The binder, an antibody Fv, covered a surface made mostly of loops, with a short stretch of strand and a little helix, where exposed hydrophobic side chains lay among polar and basic ones. This surface belonged to an EfeO-type cupredoxin-like domain-containing protein from a mine drainage metagenome, and the sequence used may be just one domain of it. All structures and binding outcomes here were computed, and none was measured.

Target: MKRTLTTFIATLALVALGAGARPAGAAGVTNEVAAAGATSIVASSDGKFTPSTIVMHVGKTTTLHLTSSGGVHGLVSNRLHIPLTRIQPGKTVNVAVTPTKAGTYVLPCAIFCGLNHANMKLTVIVKQ

Starting design: VH: EVQLQQSGTVLARPGASVKMSCKASGYTFTDYYMHWVKQRPGQGLEWIGTISPKINKASYNQKFKGKAKLTAVTSASTAYMEVSSLTNEDSAVYYCTRLGNADDDGTDYWGQGTSVTVSS VL: DVLMTQTPLSLPVSLGDQASISCRSSQSFLYSNRDSVLEWYLQKPGQSPKLLIYKGSDRASGVPDRFSGSGSGTDFTLKISRVEAEDLGVYYCFQYLRTLTFGGGTKLEIK

Backbone model:
């Protein structure tokens, strides 16, 4: 018998696991990232969030584990009730998000990061 | 403890170039962007550009594209700015700073400034 | 781009006075927890700028509690409850949400 795992992090593709060194989920896989519980996002010096798109569900809490691989970056969303959150190298910042309305939310990087800043965004797809 | 140590005062002629340095210590140089800021005598602060030492790429205020060139040498933990085709309008104090990157306790980091005087 | 407008340009005071400096942003930064990307700097003659206030209202390391920042949306204020000689210099507001922009500065000086 087998229990198919997981999971959020179980993919070892290029992802880390554990307290701080979890690799991001596989690039472009929004459904895995949107599984209830937690989602890791890395902001990088070239002005990207990885993954750049995540899926959430109305009324379900997703905890974002935010890290930087270089530079200070930020997220903020009045509509998703995300306070201005600094994402610094060497630290993991956790933000719990419980969306109340379905829709697609585009969150530009909230702290000027210099490189590719105009295009640096996290897309949050909220489904019912 | 974080320090940003800048190179010394420059007296230059019009048309010349100057390359100034900003040596970082007390943190992992490649972890943070470095910003450069200009201040003419008696004037306000003006952002010039930003460099990522990790990938050695820079982004510029449009006003300074072609005037300023930002580089970094990671083995020396040093950022550089070159200002070319100097005119009197380039006479200023130039700062390197981690600007907007205060630590959790609200500590910011600026170099002491490099004064450049361009005279004919 | 975000434009930051400071008033007044010059603020003459007597020592011990309360001082108030305004900064207006061309773009709103109102957030649900009232955080902002607005900072205040003091530059004394011959020195680098030094951070006084970050996140609109949080005092930087070593800054006395006579300094307070407030405001939201587009309008922000720095107050000094009792001006001391060491407070004299030029104050700048600064924002870093989408661009890096300083206000034009406010010179706090003795009457």
């Amino acid at each position: 018998m087998k229990r198919t795992l997981t999971t959020f992090i179980a993919t070892l593709a290029l992802v880390a696991l554990g307290a701080g060194a979890r690799p991001a989920g596989a690039a472009g896989v929004t459904n895995e990232v949107a599984a209830a519980g937690a989602t890791s996002i890395v902001a990088s010096s070239d002005g990207k969030f990885t993954p750049s798109t995540i899926v959430m569900h109305v009324g379900k809490t997703t905890t974002l584990h935010l890290t930087s691989s270089g530079g200070v970056h930020g997220l903020v969303s009045n509509r998703l009730h995300i306070p201005l959150t600094r994402i610094q190298p060497g630290k993991t910042v956790n933000v719990a998000v419980t969306p109340t309305k379905a829709g697609t939310y585009v969150l530009p990087c909230a702290i000027f990061c210099g490189l590719n800043h105009a295009n640096m965004k996290l897309t949050v797809i909220v489904k019912q | 403890e974080v320090q940003l140590q800048q190179s010394g005062t420059v007296l230059a002629r019009p048309g010349a170039s100057v390359k100034m340095s900003c040596k970082a210590s007390g943190y992992t140089f490649t972890d943070y962007y470095m910003h450069w800021v200009k201040q003419r005598p008696g004037q306000g602060l003006e952002w010039i550009g930003t460099i990522s030492p990790k990938i050695n790429k820079a982004s510029y205020n449009q006003k300074f594209k072609g005037k300023a060139k930002l580089t970094a040498v990671t083995s020396a933990s040093t950022a550089y700015m070159e200002v070319s085709s100097l005119t009197n309008e380039d006479s200023a104090v130039y700062y390197c700073t981690r600007l907007g990157n205060a630590d959790d306790d609200g500590t910011d980091y600026w170099g002491q400034g490099t004064s450049v005087t361009v005279s004919s | 781009d975000v434009l930051m407008t400071q008033t007044p340009l010059s603020l003459p005071v007597s020592l011990g006075d309360q001082a108030s400096i305004s900064c207006r942003s061309s773009q709103s930064f109102l957030y649900s927890n009232r955080d902002s990307v607005l900072e205040w700097y003091l530059q004394k003659p011959g020195q680098s700028p030094k951070l006084l206030i970050y996140k609109g209202s949080d005092r930087a390391s070593g800054v006395p509690d006579r300094f307070s920042g407030s405001g939201s949306g587009t309008d922000f204020t720095l107050k000094i409850s009792r001006v001391e000689a060491e407070d004299l210099g030029v104050y700048y507001c600064f924002q870093y949400l989408r661009t890096l922009t300083f206000g034009g500065g406010t010179k706090l000086e003795i009457k």

Numbering is sequential along each chain rather than following an antibody scheme. Binder residues are marked VH or VL, and unmarked residues belong to the target.

## VL L97V

VL L97V was predicted to be harmless, performing about as well as the starting design. The CDR-L3 leucine had rested against A110 while its backbone hydrogen-bonded to H117. The shorter valine gave up A110, kept the H117 bond and added a main-chain hydrogen bond with F112. Backbone bonds do not need a particular side chain, which may explain the tolerance. With nothing gained overall, leucine stayed.

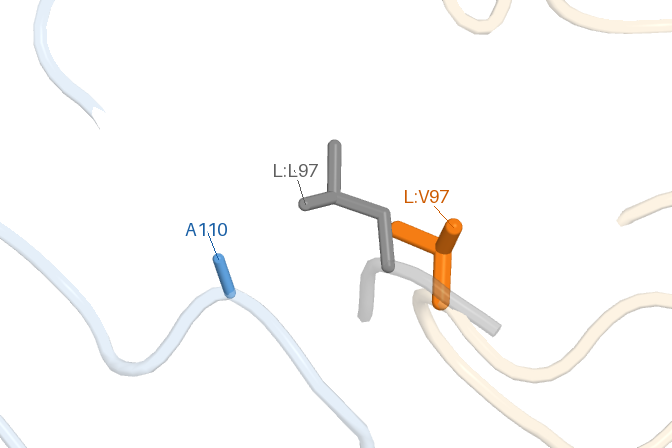
VL L97V is shown beside A110, with the old side chain gray, the new one orange and target residues blue. Each close-up shows one of several predicted models, with close polar atoms joined by dashes; some don't hold up in repeat predictions, and the text doesn't count them.

## VH Y32T

With VH Y32T, predicted affinity fell. The CDR-H1 tyrosine had lain against V72 and P89, whereas threonine made no lasting contact. Its neighbour VH D31 also lost its hold on G71 and P89, and new VL contacts did not compensate. A broad ring probably spanned this hydrophobic patch in a way that a short, branched side chain could not.

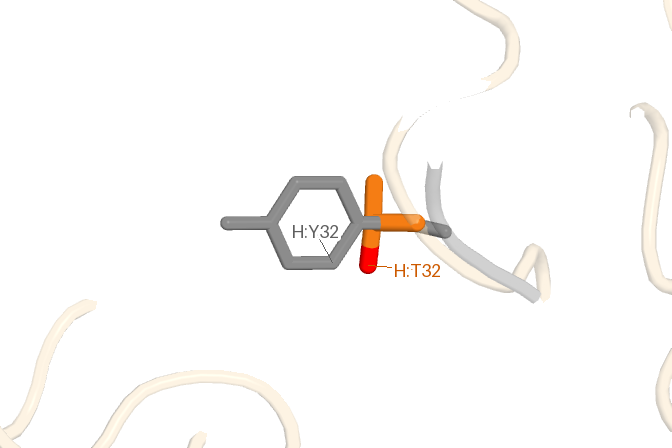
VH Y32T is shown with the old binder overlaid on the new pose and no target residue near enough to draw.

## VH D31I+S59M

The pair VH D31I+S59M was predicted to be harmful. VH D31 had formed a main-chain hydrogen bond with G71 and touched P89; isoleucine did neither, and VH Y32 came away from V72 and P89. In CDR-H2, methionine reached F112 in place of the serine's contacts with G114 and L115. The loosening of CDR-H1 was a plausible cause, although neither substitution was tested alone.

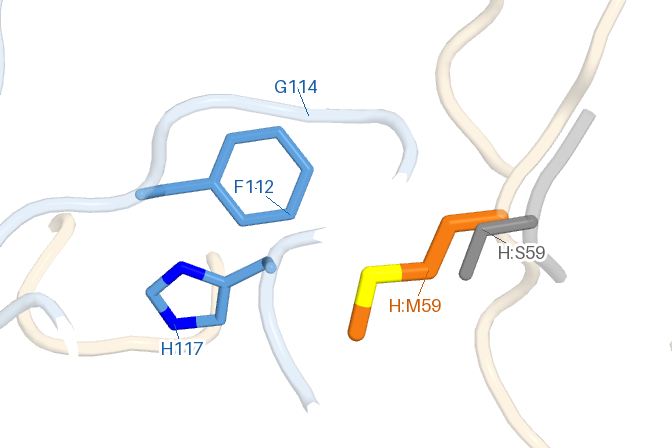
VH S59M is shown with F112, G114 and H117, with the old binder overlaid on the new pose.

## VH Y33N+H35K

VH Y33N+H35K improved the modelled interface and became the best design so far. The CDR-H1 tyrosine had touched S45, G71, H73 and C113 and hydrogen-bonded to the backbones of S45 and C113. Asparagine retained only the C113 bond, while VH position 35 had no steady target contact as either histidine or lysine.

VH L99 now settled against F112 and C113, although some contacts with V72, G114 and L115 disappeared. A compact amide may have preserved the useful hydrogen bond while letting the loops sit differently, but the lysine could have contributed indirectly. Both substitutions were carried forward.

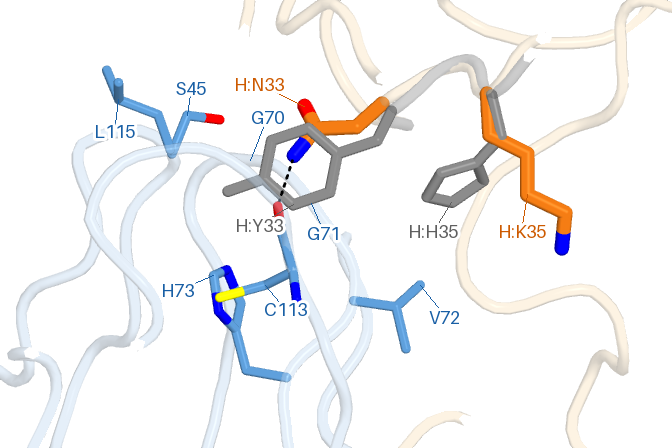
VH Y33N+H35K is shown with S45, G70, G71, V72, H73, C113 and L115.

## VH D31W + VL S36N

Combining VH D31W with VL S36N lowered predicted affinity relative to the new best design. Tryptophan kept the G71 bond and the P89 contact and extended to G90. VL position 36 only grazed L84, before and after. Elsewhere, VL V37 left L84 and VH L99 left F112 and C113, while contacts with G114 and V72 returned. The extra aromatic surface was thus not enough to help the pair, though the blame could not be assigned to either change.

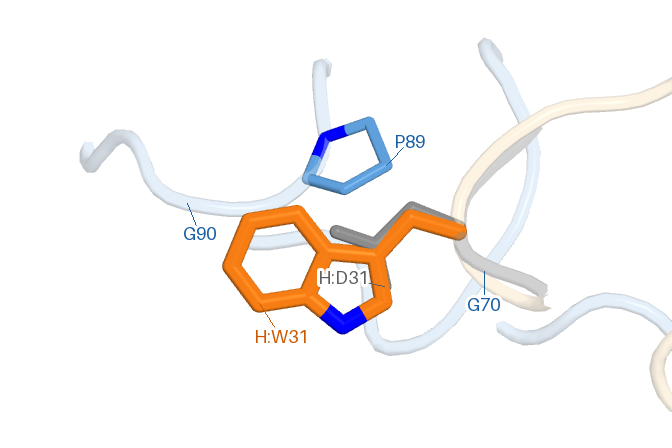
VH D31W is shown with G70, P89 and G90.

## VH D31L

On its own, VH D31L made the modelled interface deteriorate. Leucine reproduced the aspartate's contacts with G71 and P89, but VH L99 slipped off F112 and VL L97 off A110. Since the local contacts were unchanged, they offered no direct explanation. A similarly sized but hydrophobic side chain may have suited this site less well than a carboxylate.

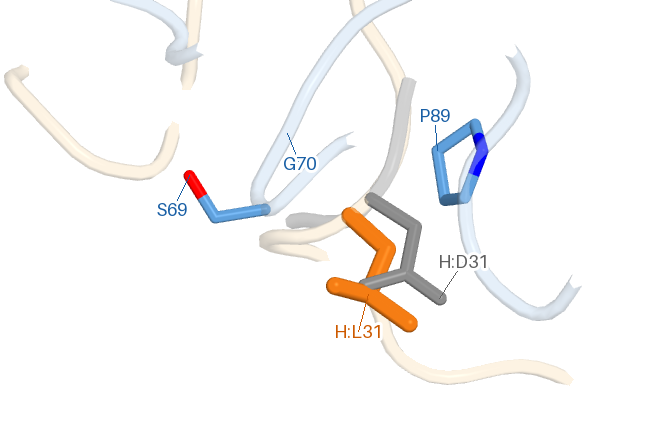
VH D31L is shown with S69, G70 and P89.

## VL D35A

Predicted affinity dropped with VL D35A. The CDR-L1 aspartate had leaned on L84, which alanine scarcely reached. VL L97 lost its backbone bond with F112 and VH L99 lost its contacts, while VL R98 gained backbone bonds to A110 and H117. Even a charged residue can pack against a leucine, and trimming this one probably removed some support from the loop.

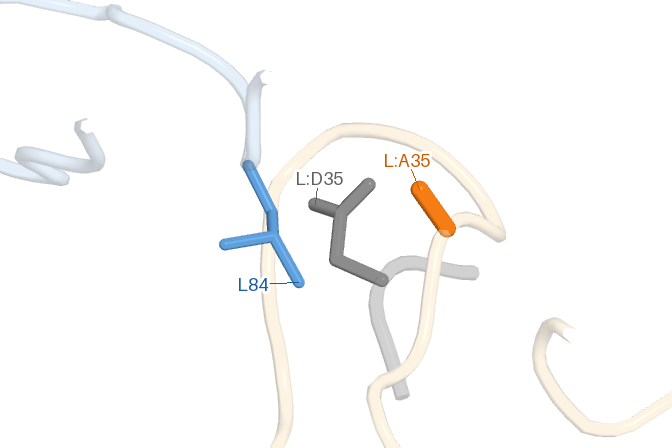
VL D35A is shown beside L84, with the old binder overlaid on the new pose.

## VH D104Y

VH D104Y was predicted to be harmful. In the best design so far, this CDR-H3 aspartate formed salt bridges with R86 and K91. Tyrosine lay against Q88 and K91 instead, and the VH L99 contacts and the bond from VL L97 to F112 were lost. A neutral ring was apparently a poor exchange for a negative charge facing basic side chains.

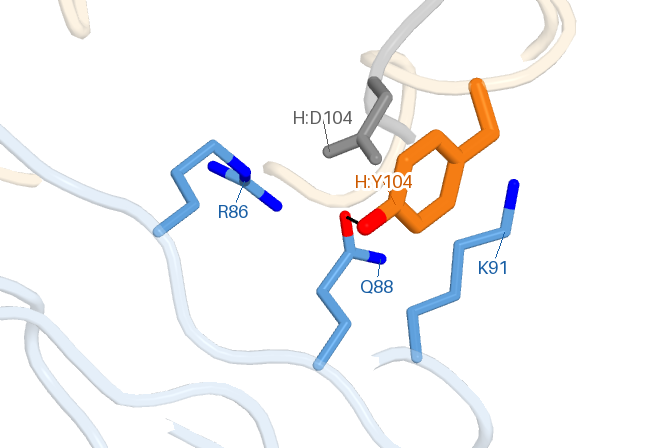
VH D104Y is shown with R86, Q88 and K91.

## VH G100E

VH G100E raised predicted affinity and was kept, giving a new best design so far. The CDR-H3 glycine had only brushed V72, whereas glutamate packed against it, and VH K54 gained a contact with S45. The methylene groups of glutamate probably filled space that glycine left open. Its charge may also have suited the nearby R86, although no salt bridge appeared.

VH L99 lost its contacts with F112 and C113 here too. That loss alone was therefore a weak explanation for the earlier setbacks.

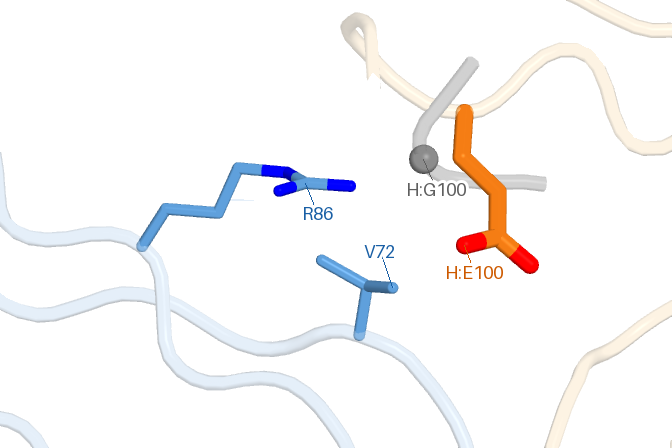
VH G100E is shown with V72 and R86.

## VH D31Q

In this updated background, VH D31Q reduced predicted affinity. Glutamine preserved the G71 bond and the P89 contact, and the only contact lost was that of VH K54 with S45. The contacts explained little, but polarity alone evidently did not replace aspartate. Every mutant that changed this position had fared worse, suggesting a preference for a short, negatively charged side chain.

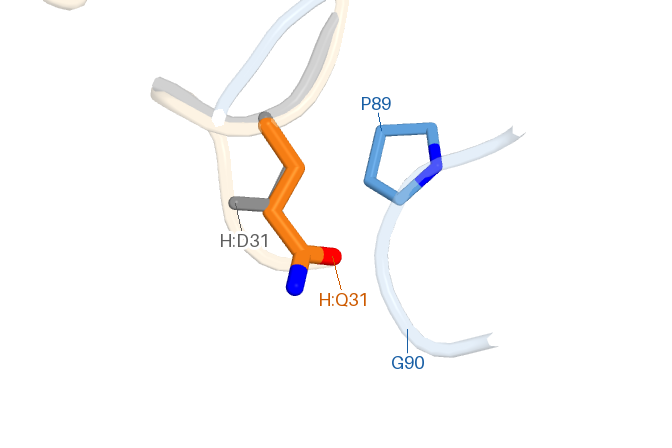
VH D31Q is shown with P89 and G90.

## VL Y31L+V37S

The modelled interface deteriorated with VL Y31L+V37S, both in CDR-L1. The tyrosine had rested on V76 and made a backbone hydrogen bond to N78. Leucine touched V76 and L84 but lacked that bond, while serine abandoned the valine's contact with L84. VL L97 also lost its bond with F112. The two smaller residues may have fitted this hydrophobic patch less well, though their separate effects were unknown.

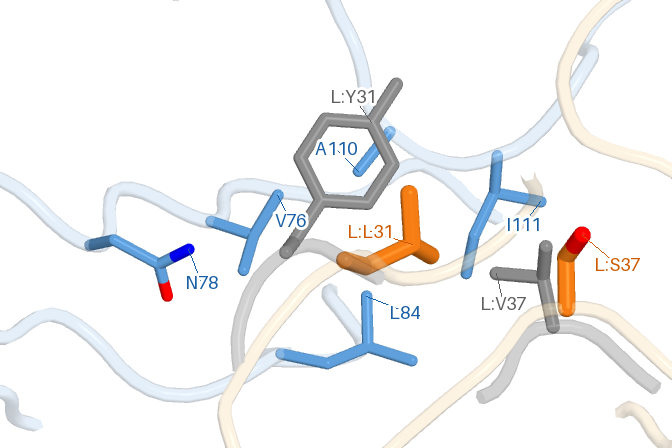
VL Y31L+V37S is shown with V76, N78, L84, A110 and I111.

## VL Y31R+V37I

For VL Y31R+V37I, predicted affinity fell sharply. Arginine only skimmed V76 and N78, losing the tyrosine's packing and hydrogen bond, and VL L97 again lost its bond with F112. Isoleucine maintained the valine's contact with L84. This made the flexible, charged arginine the likelier culprit, but no single substitution confirmed it.

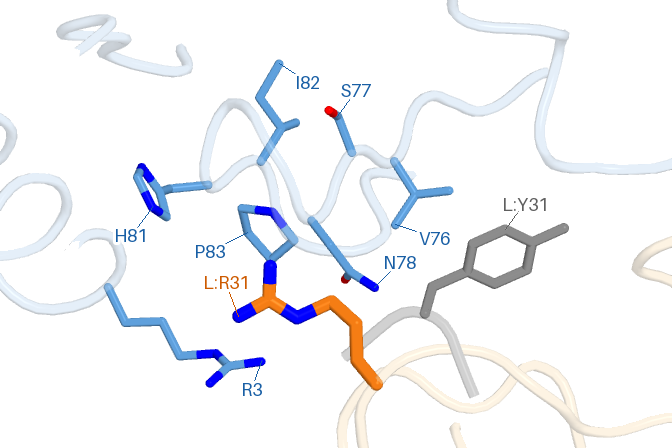
VL Y31R is shown with target residues including V76, N78 and P83, with the old binder overlaid on the new pose.

## VH D104Y with VH E100 present

Tried again after VH G100E, VH D104Y was predicted to be very harmful. The aspartate's salt bridge was now with K91 alone. Tyrosine removed it and made only glancing contact with Q88, while VH K54 left S45. The penalty exceeded the earlier one, perhaps because the ring found no real packing this time. Both results pointed to a need for negative charge here.

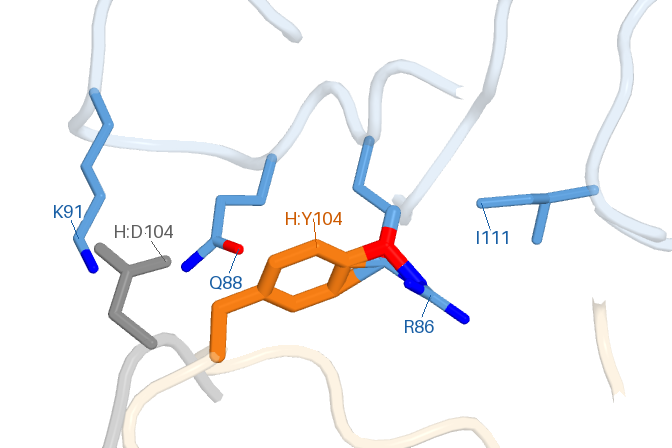
VH D104Y is shown with R86, Q88, K91 and I111.

## VH D103S

VH D103S caused a large fall in predicted affinity. This CDR-H3 aspartate had hardly touched R86, whereas serine both packed against it and hydrogen-bonded to it. However, VL K55 now lay close to R86, bringing positive charges together, and VH K54 lost S45. The aspartate may have balanced the local charge without a firm contact, a role that a new hydrogen bond could not fill.

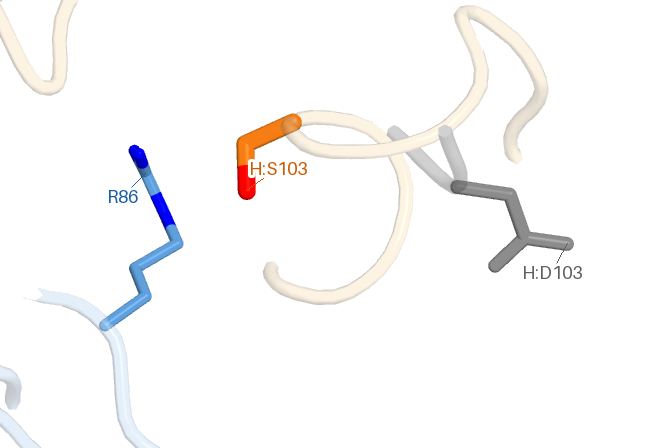
VH D103S is shown beside R86, with the old binder overlaid on the new pose.

## The resulting design

The best design overall carried VH Y33N+H35K+G100E and an unchanged VL. Its predicted binding was far better than that of the starting design, with moderate confidence in the modelled interface.

Final design: VH: EVQLQQSGTVLARPGASVKMSCKASGYTFTDYNMKWVKQRPGQGLEWIGTISPKINKASYNQKFKGKAKLTAVTSASTAYMEVSSLTNEDSAVYYCTRLENADDDGTDYWGQGTSVTVSS VL: DVLMTQTPLSLPVSLGDQASISCRSSQSFLYSNRDSVLEWYLQKPGQSPKLLIYKGSDRASGVPDRFSGSGSGTDFTLKISRVEAEDLGVYYCFQYLRTLTFGGGTKLEIK

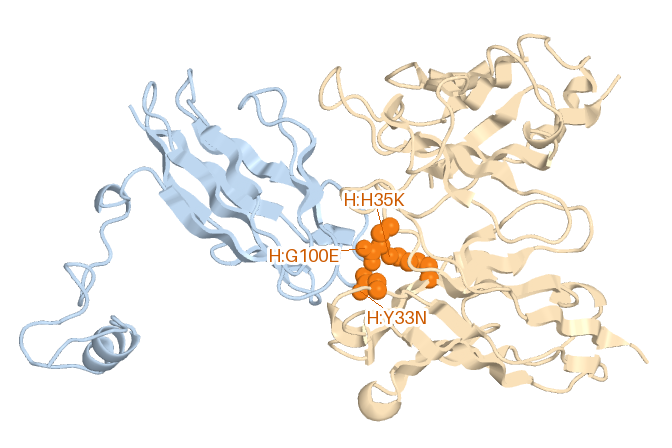
The whole final complex is shown with the target pale blue, the binder pale orange and the side chains that differ from the start as orange spheres.

## What the target wanted

The predictions favored hydrophobic cover for the target's exposed nonpolar residues. VH Y32 lay over V72 and P89, and a side chain at VH 100, here glutamate, added packing on V72. VL Y31 covered V76, while VL D35 and V37 flanked L84. VH W47 and VL L100 packed around F112, though neither was varied. Backbone hydrogen bonds from CDR-L3 reached F112 and H117, and VL 97 accepted either leucine or valine. At VH 33, a small amide bonded to C113 was favored when paired with VH K35.

The predictions also favored aspartate at VH 103 and 104, facing the basic R86 and K91, and at VH 31 beside P89. They argued against neutralizing these acids, shrinking VH Y32 or VL D35, and replacing VL Y31 and V37 together. Extra contacts were not enough to improve a design, particularly when they came at the cost of a well-placed negative charge.